Mutating a minibinder against a DUF1559 domain-containing protein

The target is a DUF1559 domain-containing protein from Fimbriiglobus ruber.

Target sequence: MQKDGKKLLSWRVQILPYIDQDGLYKKFKLDEPWDSEHNKKVLEENLMPPVYALPGLTKPGEKATHLQVFVGNGAFFDADKPTAIKDVTDGTSNTIMAVNGAKAVPWTKPADIEFDPKADPKTSLLLYDDGYILLFADGSVRFASKNITADTLRKLITRAGGEVVDNRDF

Starting binder sequence: EPASMRRLIAAMRSDDEEDQREAFPTVIAFAQASLASRRSDTPEERKLYEEYVEVRPAYLEVLERAQ

Structure prediction before any mutation:
């Protein structure tokens, strides 16, 4: 939900009705920011949905998630508009849809990773079991070596660049 | 639940881009849940994984038809 171009609540809140969390969804005030008095109380008084936890890392009662997406500059999601199915022109098995970010954020906070094509994307990623968890547009989950190059990772992040990525490169 | 799976697929098949807005983020949640399949710690986690297994083939079908 946005107001004046600023997101109020995370996409993680918006999808609650689709993941059997409709009761929790109805507790939020969708026209208020994630950190309003009301919405902070909802965050504090309710469990984070289990889908936002990372196995073996997230502690019971935790309200912060590493599950995040890149936005902008050709990444799968845009900051200003939803991604339509017709917009995905690279192979869906080669385009990153989501990642686990290095810094956990409150699961209700609209905190996405702005994609910087000049930076090494690994600085934004959580190192987990000596590698990175990558969620692809075809719904698959893959683990990339910690030695994946920045150039290879950038190619995976962009949804329509026409780049070829060899599976041996990561 | 079948209702959640039907909602996702219906949203993906809609001609209205607003209806599709939550489709990809919802698949992200189900894909993240698939990590729990290696640990299967609770009935809730297993239920989410089983829903993911049911949803992903229909999701892939929708993607292929759009290309």
């Amino acid at each position: 939900m946005q107001k004046d171009g600023k997101k109020l609540l995370s996409w993680r809140v918006q999808i609650l009705p689709y993941i059997d969390q409709d009761g929790l969804y109805k507790k939020f005030k969708l026209d208020e920011p994630w950190d309003s008095e009301h919405n902070k109380k909802v965050l504090e008084e309710n469990l984070m949905p289990p889908v936002y936890a990372l196995p073996g890392l997230t502690k019971p009662g935790e309200k912060a998630t590493h599950l995040q997406v890149f936005v902008g500059n050709g990444a799968f999601f845009d900051a200003d508009k939803p991604t339509a199915i017709k917009d995905v022109t690279d192979g869906t098995s080669n385009t990153i849809m989501a990642v686990n970010g290095a810094k956990a954020v409150p699961w209700t906070k609209p905190a996405d990773i702005e994609f910087d094509p000049k930076a090494d994307p690994k600085t934004s990623l959580l190192l987990y079991d000596d590698g990175y968890i990558l969620l692809f547009a075809d719904g698959s989950v893959r683990f990339a070596s910690k030695n994946i190059t920045a150039d290879t990772l950038r190619k995976l992040i962009t949804r329509a660049g026409g780049e070829v990525v060899d599976n041996r490169d990561f | 639940e079948p209702a959640s799976m039907r909602r996702l697929i219906a949203a993906m098949r809609s001609d209205d881009e607003e209806d599709q807005r939550e489709a990809f983020p919802t698949v992200i949640a189900f894909a993240q849940a698939s990590l729990a399949s290696r640990r299967s710690d609770t009935p809730e986690e297993r239920k989410l994984y089983e829903e993911y297994v049911e949803v992903r083939p229909a999701y892939l079908e929708v993607l292929e038809r759009a290309q």

All structures and binding effects described here are computed predictions, not experimental findings.

The starting binder serves as the reference for the first variant, L60F. Leu60, in the binder's third helix, rests against target Asp138. Modeling suggests that the binder loses much of its affinity upon this mutation. The variant cannot be placed confidently on the target, so its contacts are unknown, but an aromatic ring may be too bulky here.

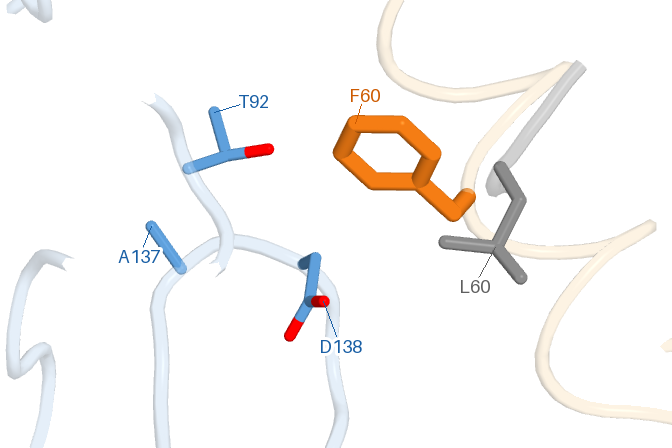
L60F beside target Thr92, Ala137 and Asp138, with the old side chain gray, the new one orange and target residues blue. Here and below, any dashes link polar atoms that lie close in one sampled model; only those that persist from model to model count as bonds in the text.

R39V replaces an arginine in the binder's second helix that lies against target Pro55. Compared with the reference, the prediction is far worse. No reliable binding arrangement emerges, so one can only suppose that the short, branched valine lacks arginine's reach.

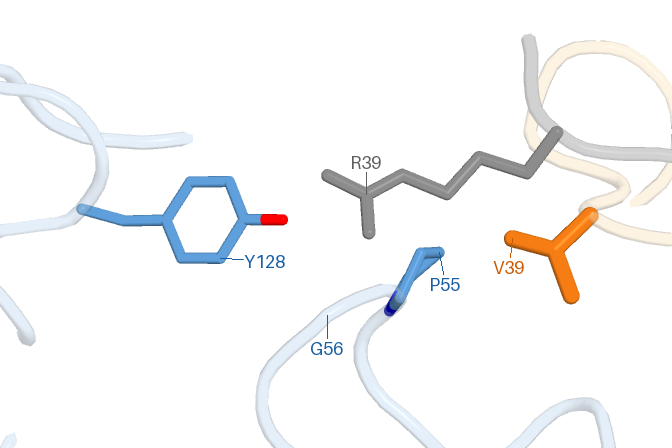
R39V, overlaid on the reference's pose, near target Pro55, Gly56 and Tyr128.

Binder Ala29, also in the second helix, touches target Val51. With A29W, the binder is predicted to grip the target far less well. Its position on the target becomes uncertain, plausibly because a space suited to a methyl group cannot hold an indole ring.

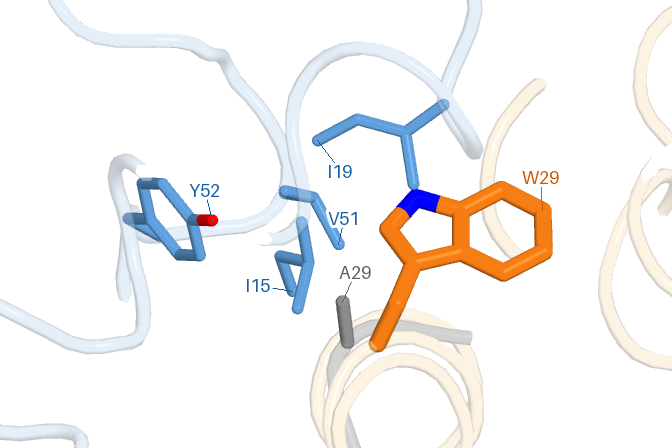
A29W among target Ile15, Ile19, Val51 and Tyr52.

Y52N changes the binder's third-helix Tyr52, which contacts target Gly139 and hydrogen-bonds to its backbone. Modeling indicates a large loss of affinity, with no trustworthy complex to inspect. Asparagine can also form hydrogen bonds, but it is probably too short to reach the same partner.

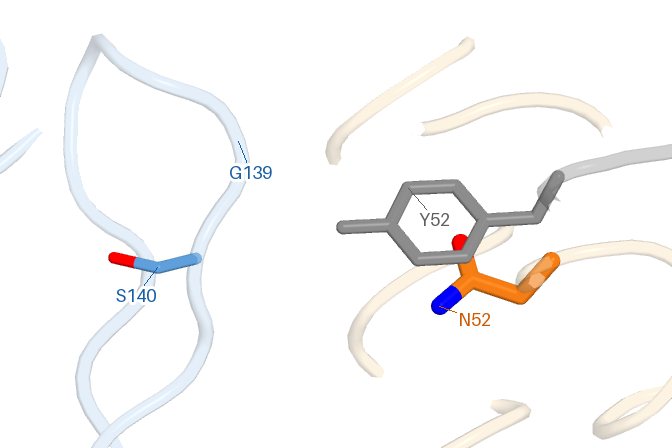
Y52N near target Gly139 and Ser140.

E45Y alters a glutamate in the binder's third helix that has no consistent contact with the target. Against the reference, predicted binding is far better. Tyr45 lies against target Pro50 and Pro55 and hydrogen-bonds to the Pro50 backbone. Binder Ser40 also reaches target Pro55, although binder Pro25 leaves target Phe77. Aromatic rings pair well with proline rings, which likely lets a formerly idle position extend the interface. This variant becomes the reference.

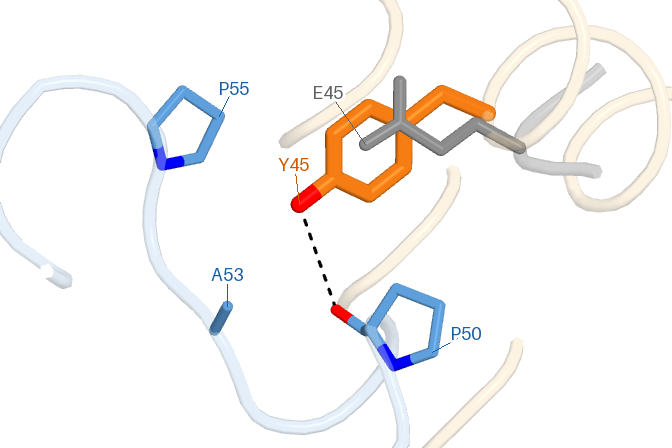
E45Y beside target Pro50, Ala53 and Pro55.

Arg7, in the binder's first helix, leans on target Tyr18 and hydrogen-bonds to the backbone of target Pro17. With R7I, the modeled grip is much weaker. Ile7 makes no lasting contact, presumably because it is short and its side chain cannot donate a hydrogen bond. Binder Tyr45 also loses its hydrogen bond, and binder Lys47 its salt bridge to target Asp20.

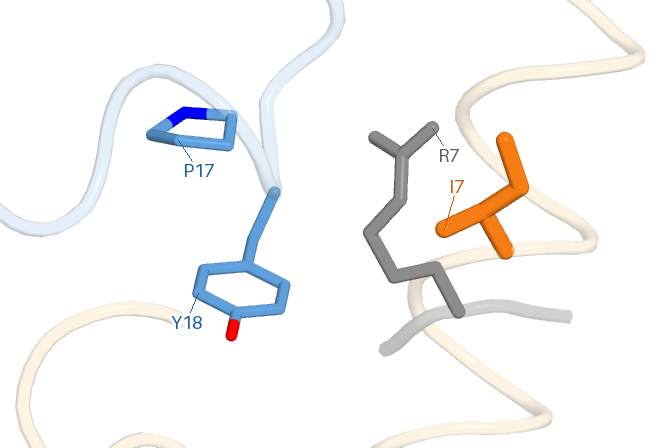
R7I near target Pro17 and Tyr18.

E22I changes the binder's second-helix Glu22, which touches target Gln14 and makes a backbone hydrogen bond with it. Modeling suggests a large gain in affinity. Ile22 contacts target Gln14, Ile15 and Tyr18, a largely nonpolar patch that probably suits a hydrocarbon better than a carboxylate. Binder Pro25, Ala33 and Leu48 gain contacts with target Trp11, Val51 and Pro50, respectively, while binder Ala11, Ala23 and Thr26 ease away from target Tyr18. The reference now carries E22I/E45Y.

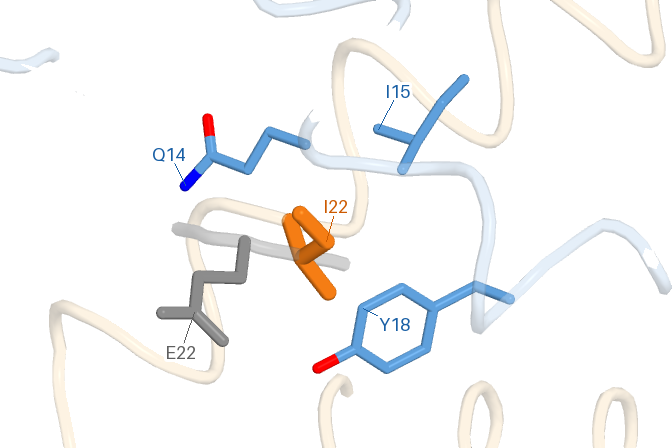
E22I beside target Gln14, Ile15 and Tyr18.

T26A trims the binder's second-helix Thr26, which only grazes target Ile15, Tyr18 and Ile19. The variant is computed to be far worse than the reference. Ala26 does settle against target Ile15, and contacts elsewhere are both gained and lost, so the structure offers no clear explanation.

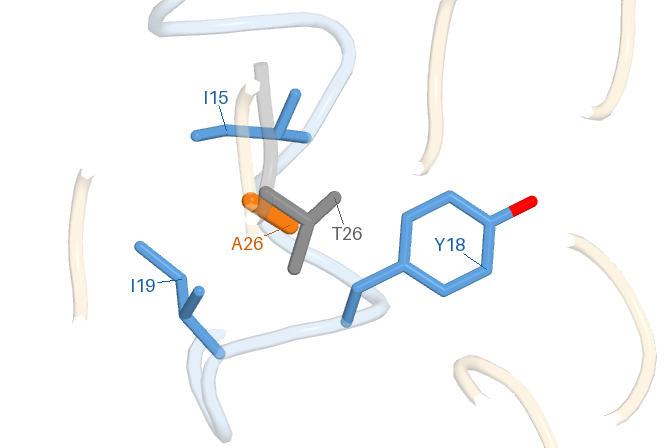
T26A near target Ile15, Tyr18 and Ile19.

Ile28, in the binder's second helix, nestles among target Trp11, Leu67, Phe77, Met97 and Ala98. With I28V, the binder is expected to hold on much less tightly. Val28 keeps target Met97 and Ala98 and picks up Leu135, but no longer reaches Trp11, Leu67 or Phe77. Removing a single carbon seems to leave this hydrophobic pocket poorly fitted.

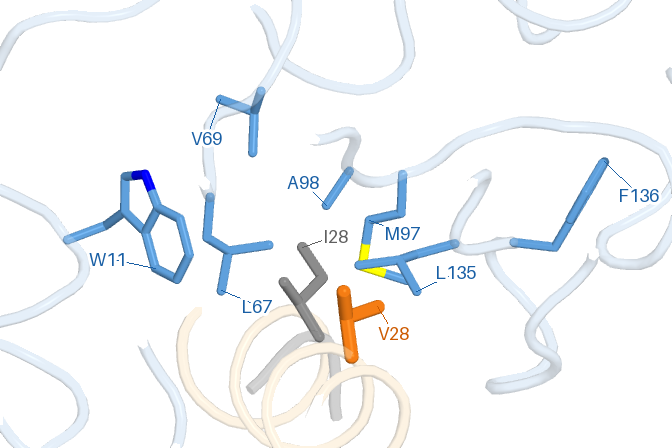
I28V among target Trp11, Leu67, Met97, Ala98 and Leu135.

F24H replaces the binder's Phe24, a helical turn away, whose ring meets target Phe76, Phe77, Thr83, Ala84, Ile85, Val88 and Met97. Modeled affinity falls sharply. His24 loses target Thr83, Ala84 and Val88, and the salt bridge from binder Glu17 to target Lys86 disappears. A smaller, more polar ring is probably a poor match for this greasy hollow.

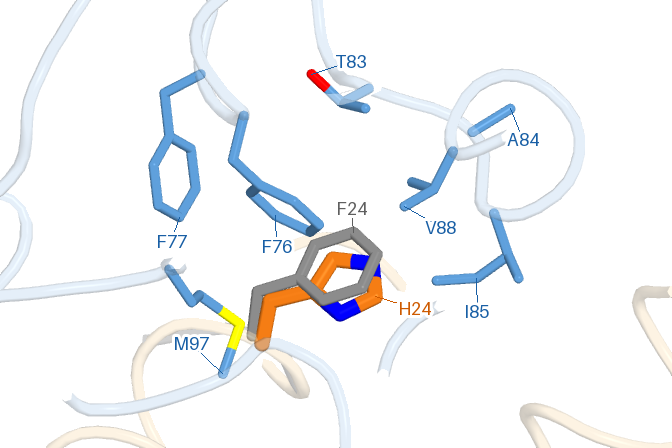
F24H among target Phe76, Phe77, Ile85, Val88 and Met97.

A31H enlarges a second-helix alanine of the binder that touches target Leu135. Relative to the reference, predicted binding is far worse. Yet His31 contacts target Leu135, Gly139 and Val141 and hydrogen-bonds to the Gly139 backbone. Its bulk may shift the binder, since binder Ser4 and Arg7 both lose contact with target Tyr18. Added local contacts need not improve the whole interface.

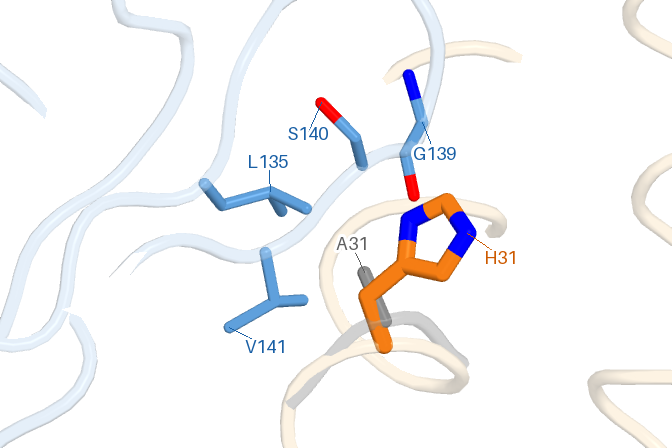
A31H beside target Leu135, Gly139, Ser140 and Val141.

Leu8, in the binder's first helix, sits against target Tyr18. With L8W, the predicted grip weakens greatly. Trp8 merely brushes that tyrosine, binder Ser4 parts from target Tyr18 and Asp20, and binder Arg7 loses its hydrogen bond to target Pro17. The large ring may push the first helix out of place.

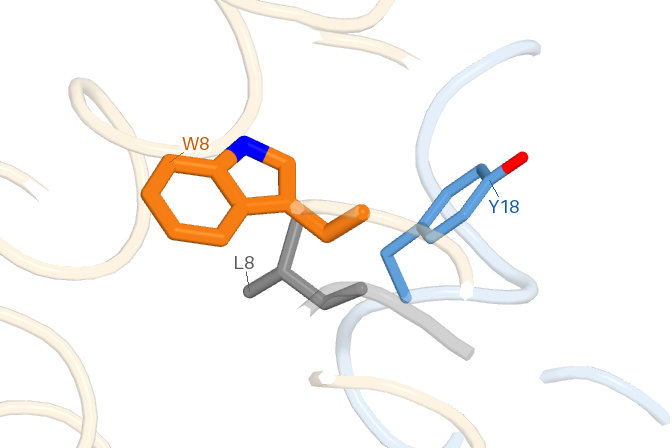
L8W near target Tyr18.

V27L lengthens the binder's second-helix Val27, which contacts target Met97. Modeling points to a large drop in affinity. Leu27 keeps that contact and adds target Gly139, while binder Ala33 loses target Val51. Crowding is possible, but these modest changes do not explain the size of the effect.

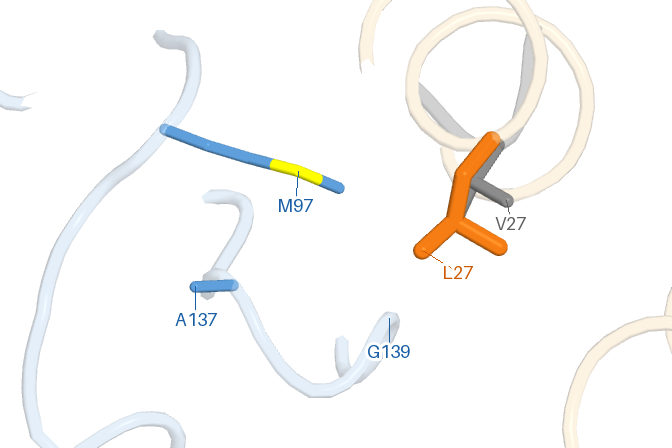
V27L beside target Met97, Ala137 and Gly139.

F24V returns to binder Phe24, in the hollow lined by target Phe76, Phe77, Ile85, Val88 and Met97. The prediction is far worse than for the reference. Val24 reaches only target Phe76, Ile85 and Met97. Taken with F24H, this suggests that neither a ring nor nonpolar character is enough alone, and that the site favors a large hydrophobic group.

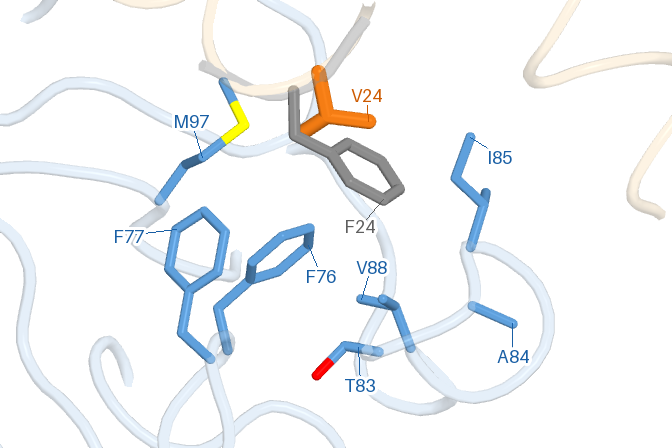
F24V among target Phe76, Phe77, Ile85, Val88 and Met97.

I28L swaps binder Ile28 for its isomer in the pocket of target Trp11, Leu67, Phe77, Met97 and Ala98. With this mutation, the computed grip is much poorer. Leu28 retains these partners except Phe77, while binder Glu17, Gln20 and Arg21 lose target Lys86, Ile85 and Thr83, respectively. Given the valine result, the pocket appears to select for shape as well as volume.

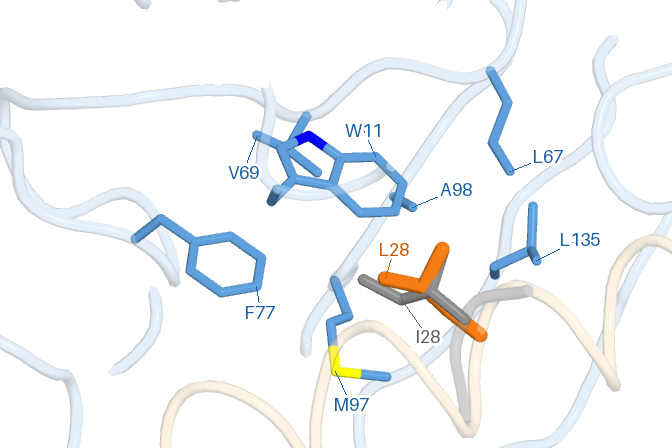
I28L among target Trp11, Leu67, Phe77, Met97 and Ala98.

L60I moves the branch point of binder Leu60, the third-helix neighbor of target Asp138. Modeling suggests that the binder loses affinity, though not drastically. Ile60 still touches the same aspartate and nothing changes elsewhere, so the contacts leave this result unexplained.

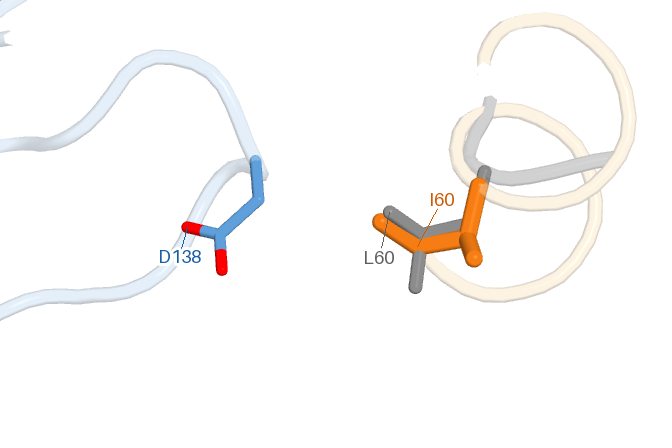
L60I beside target Asp138.

F30T replaces a phenylalanine in the binder's second helix that rests on target Ile19. Set against the reference, the variant is predicted to bind far worse. Thr30 has no stable partner on the target, and nearby binder Ala33 loses target Val51. The small, polar side chain probably cannot span the gap that the ring covers.

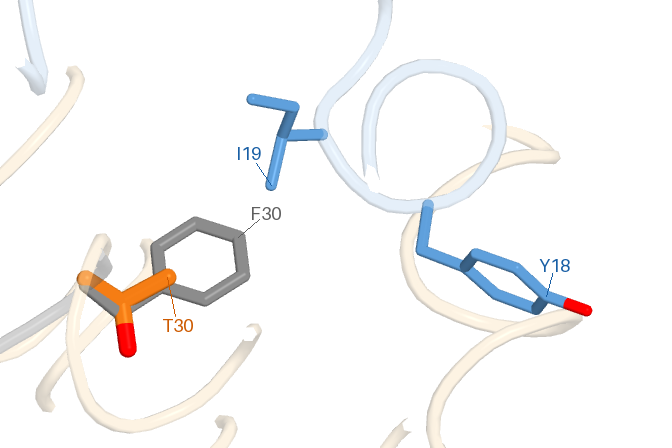
F30T near target Tyr18 and Ile19.

T26W enlarges binder Thr26, which lightly skims target Ile15, Tyr18 and Ile19. With tryptophan here, the binder is expected to grip far more weakly. Trp26 contacts target Tyr18 and hydrogen-bonds to its backbone, but binder Ile22 loses target Gln14 and binder Ser4 loses target Asp20. Since alanine also fares poorly, threonine's intermediate size may help its neighbors sit properly.

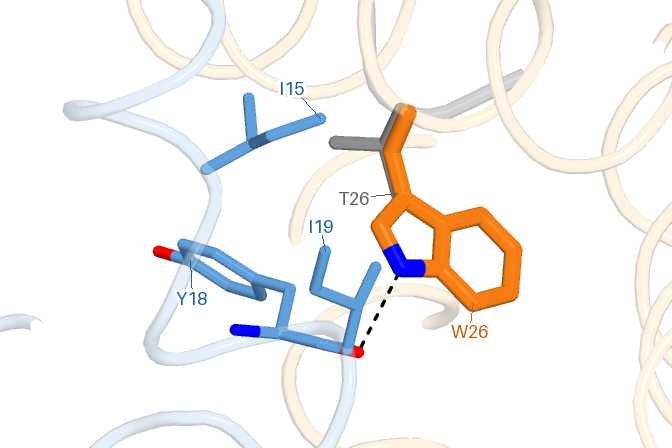
T26W near target Ile15, Tyr18 and Ile19.

The best design overall is E22I/E45Y, which has a confidently modeled interface and is predicted to bind far better than the starting binder.

Final binder sequence: EPASMRRLIAAMRSDDEEDQRIAFPTVIAFAQASLASRRSDTPEYRKLYEEYVEVRPAYLEVLERAQ

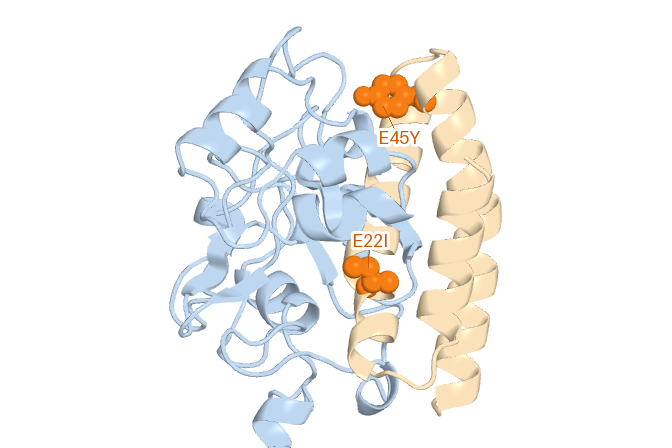
The final complex, with the target pale blue, the binder pale orange, and binder Ile22 and Tyr45 as orange spheres.

The predictions favor a binder whose second helix presents closely fitted hydrophobic side chains. Binder position 24 is best served by phenylalanine, in the hollow around target Phe76, Ile85 and Met97, and position 28 by isoleucine, reaching target Trp11, Leu67 and Phe77. Binder Phe30 covers target Ile19, while binder Val27, Ala29 and Ala31 do better than the larger replacements tried. Both predicted gains come from exchanging a glutamate for a side chain that can cover nonpolar surface: isoleucine at 22 against target Ile15 and Tyr18, and tyrosine at 45 against target Pro50 and Pro55.

Around this core, the predictions favor long side chains with polar tips. Binder Arg7 and Tyr52 hydrogen-bond to the target backbone at Pro17 and Gly139, respectively, and in the final design binder Arg39 lies along target Pro55 and forms a salt bridge with target Asp129. Binder Arg56 and Tyr59 also bond to the target backbone, at Asp138 and Ala137, though no variant tests them. Leucine is preferred at binder positions 8 and 60, and threonine at 26. The changes to avoid, by these predictions, are shrinking or reshaping the hydrophobic anchors, shortening the polar side chains that reach the target, and adding bulk where a smaller residue already fits, even when that bulk brings a new hydrogen bond.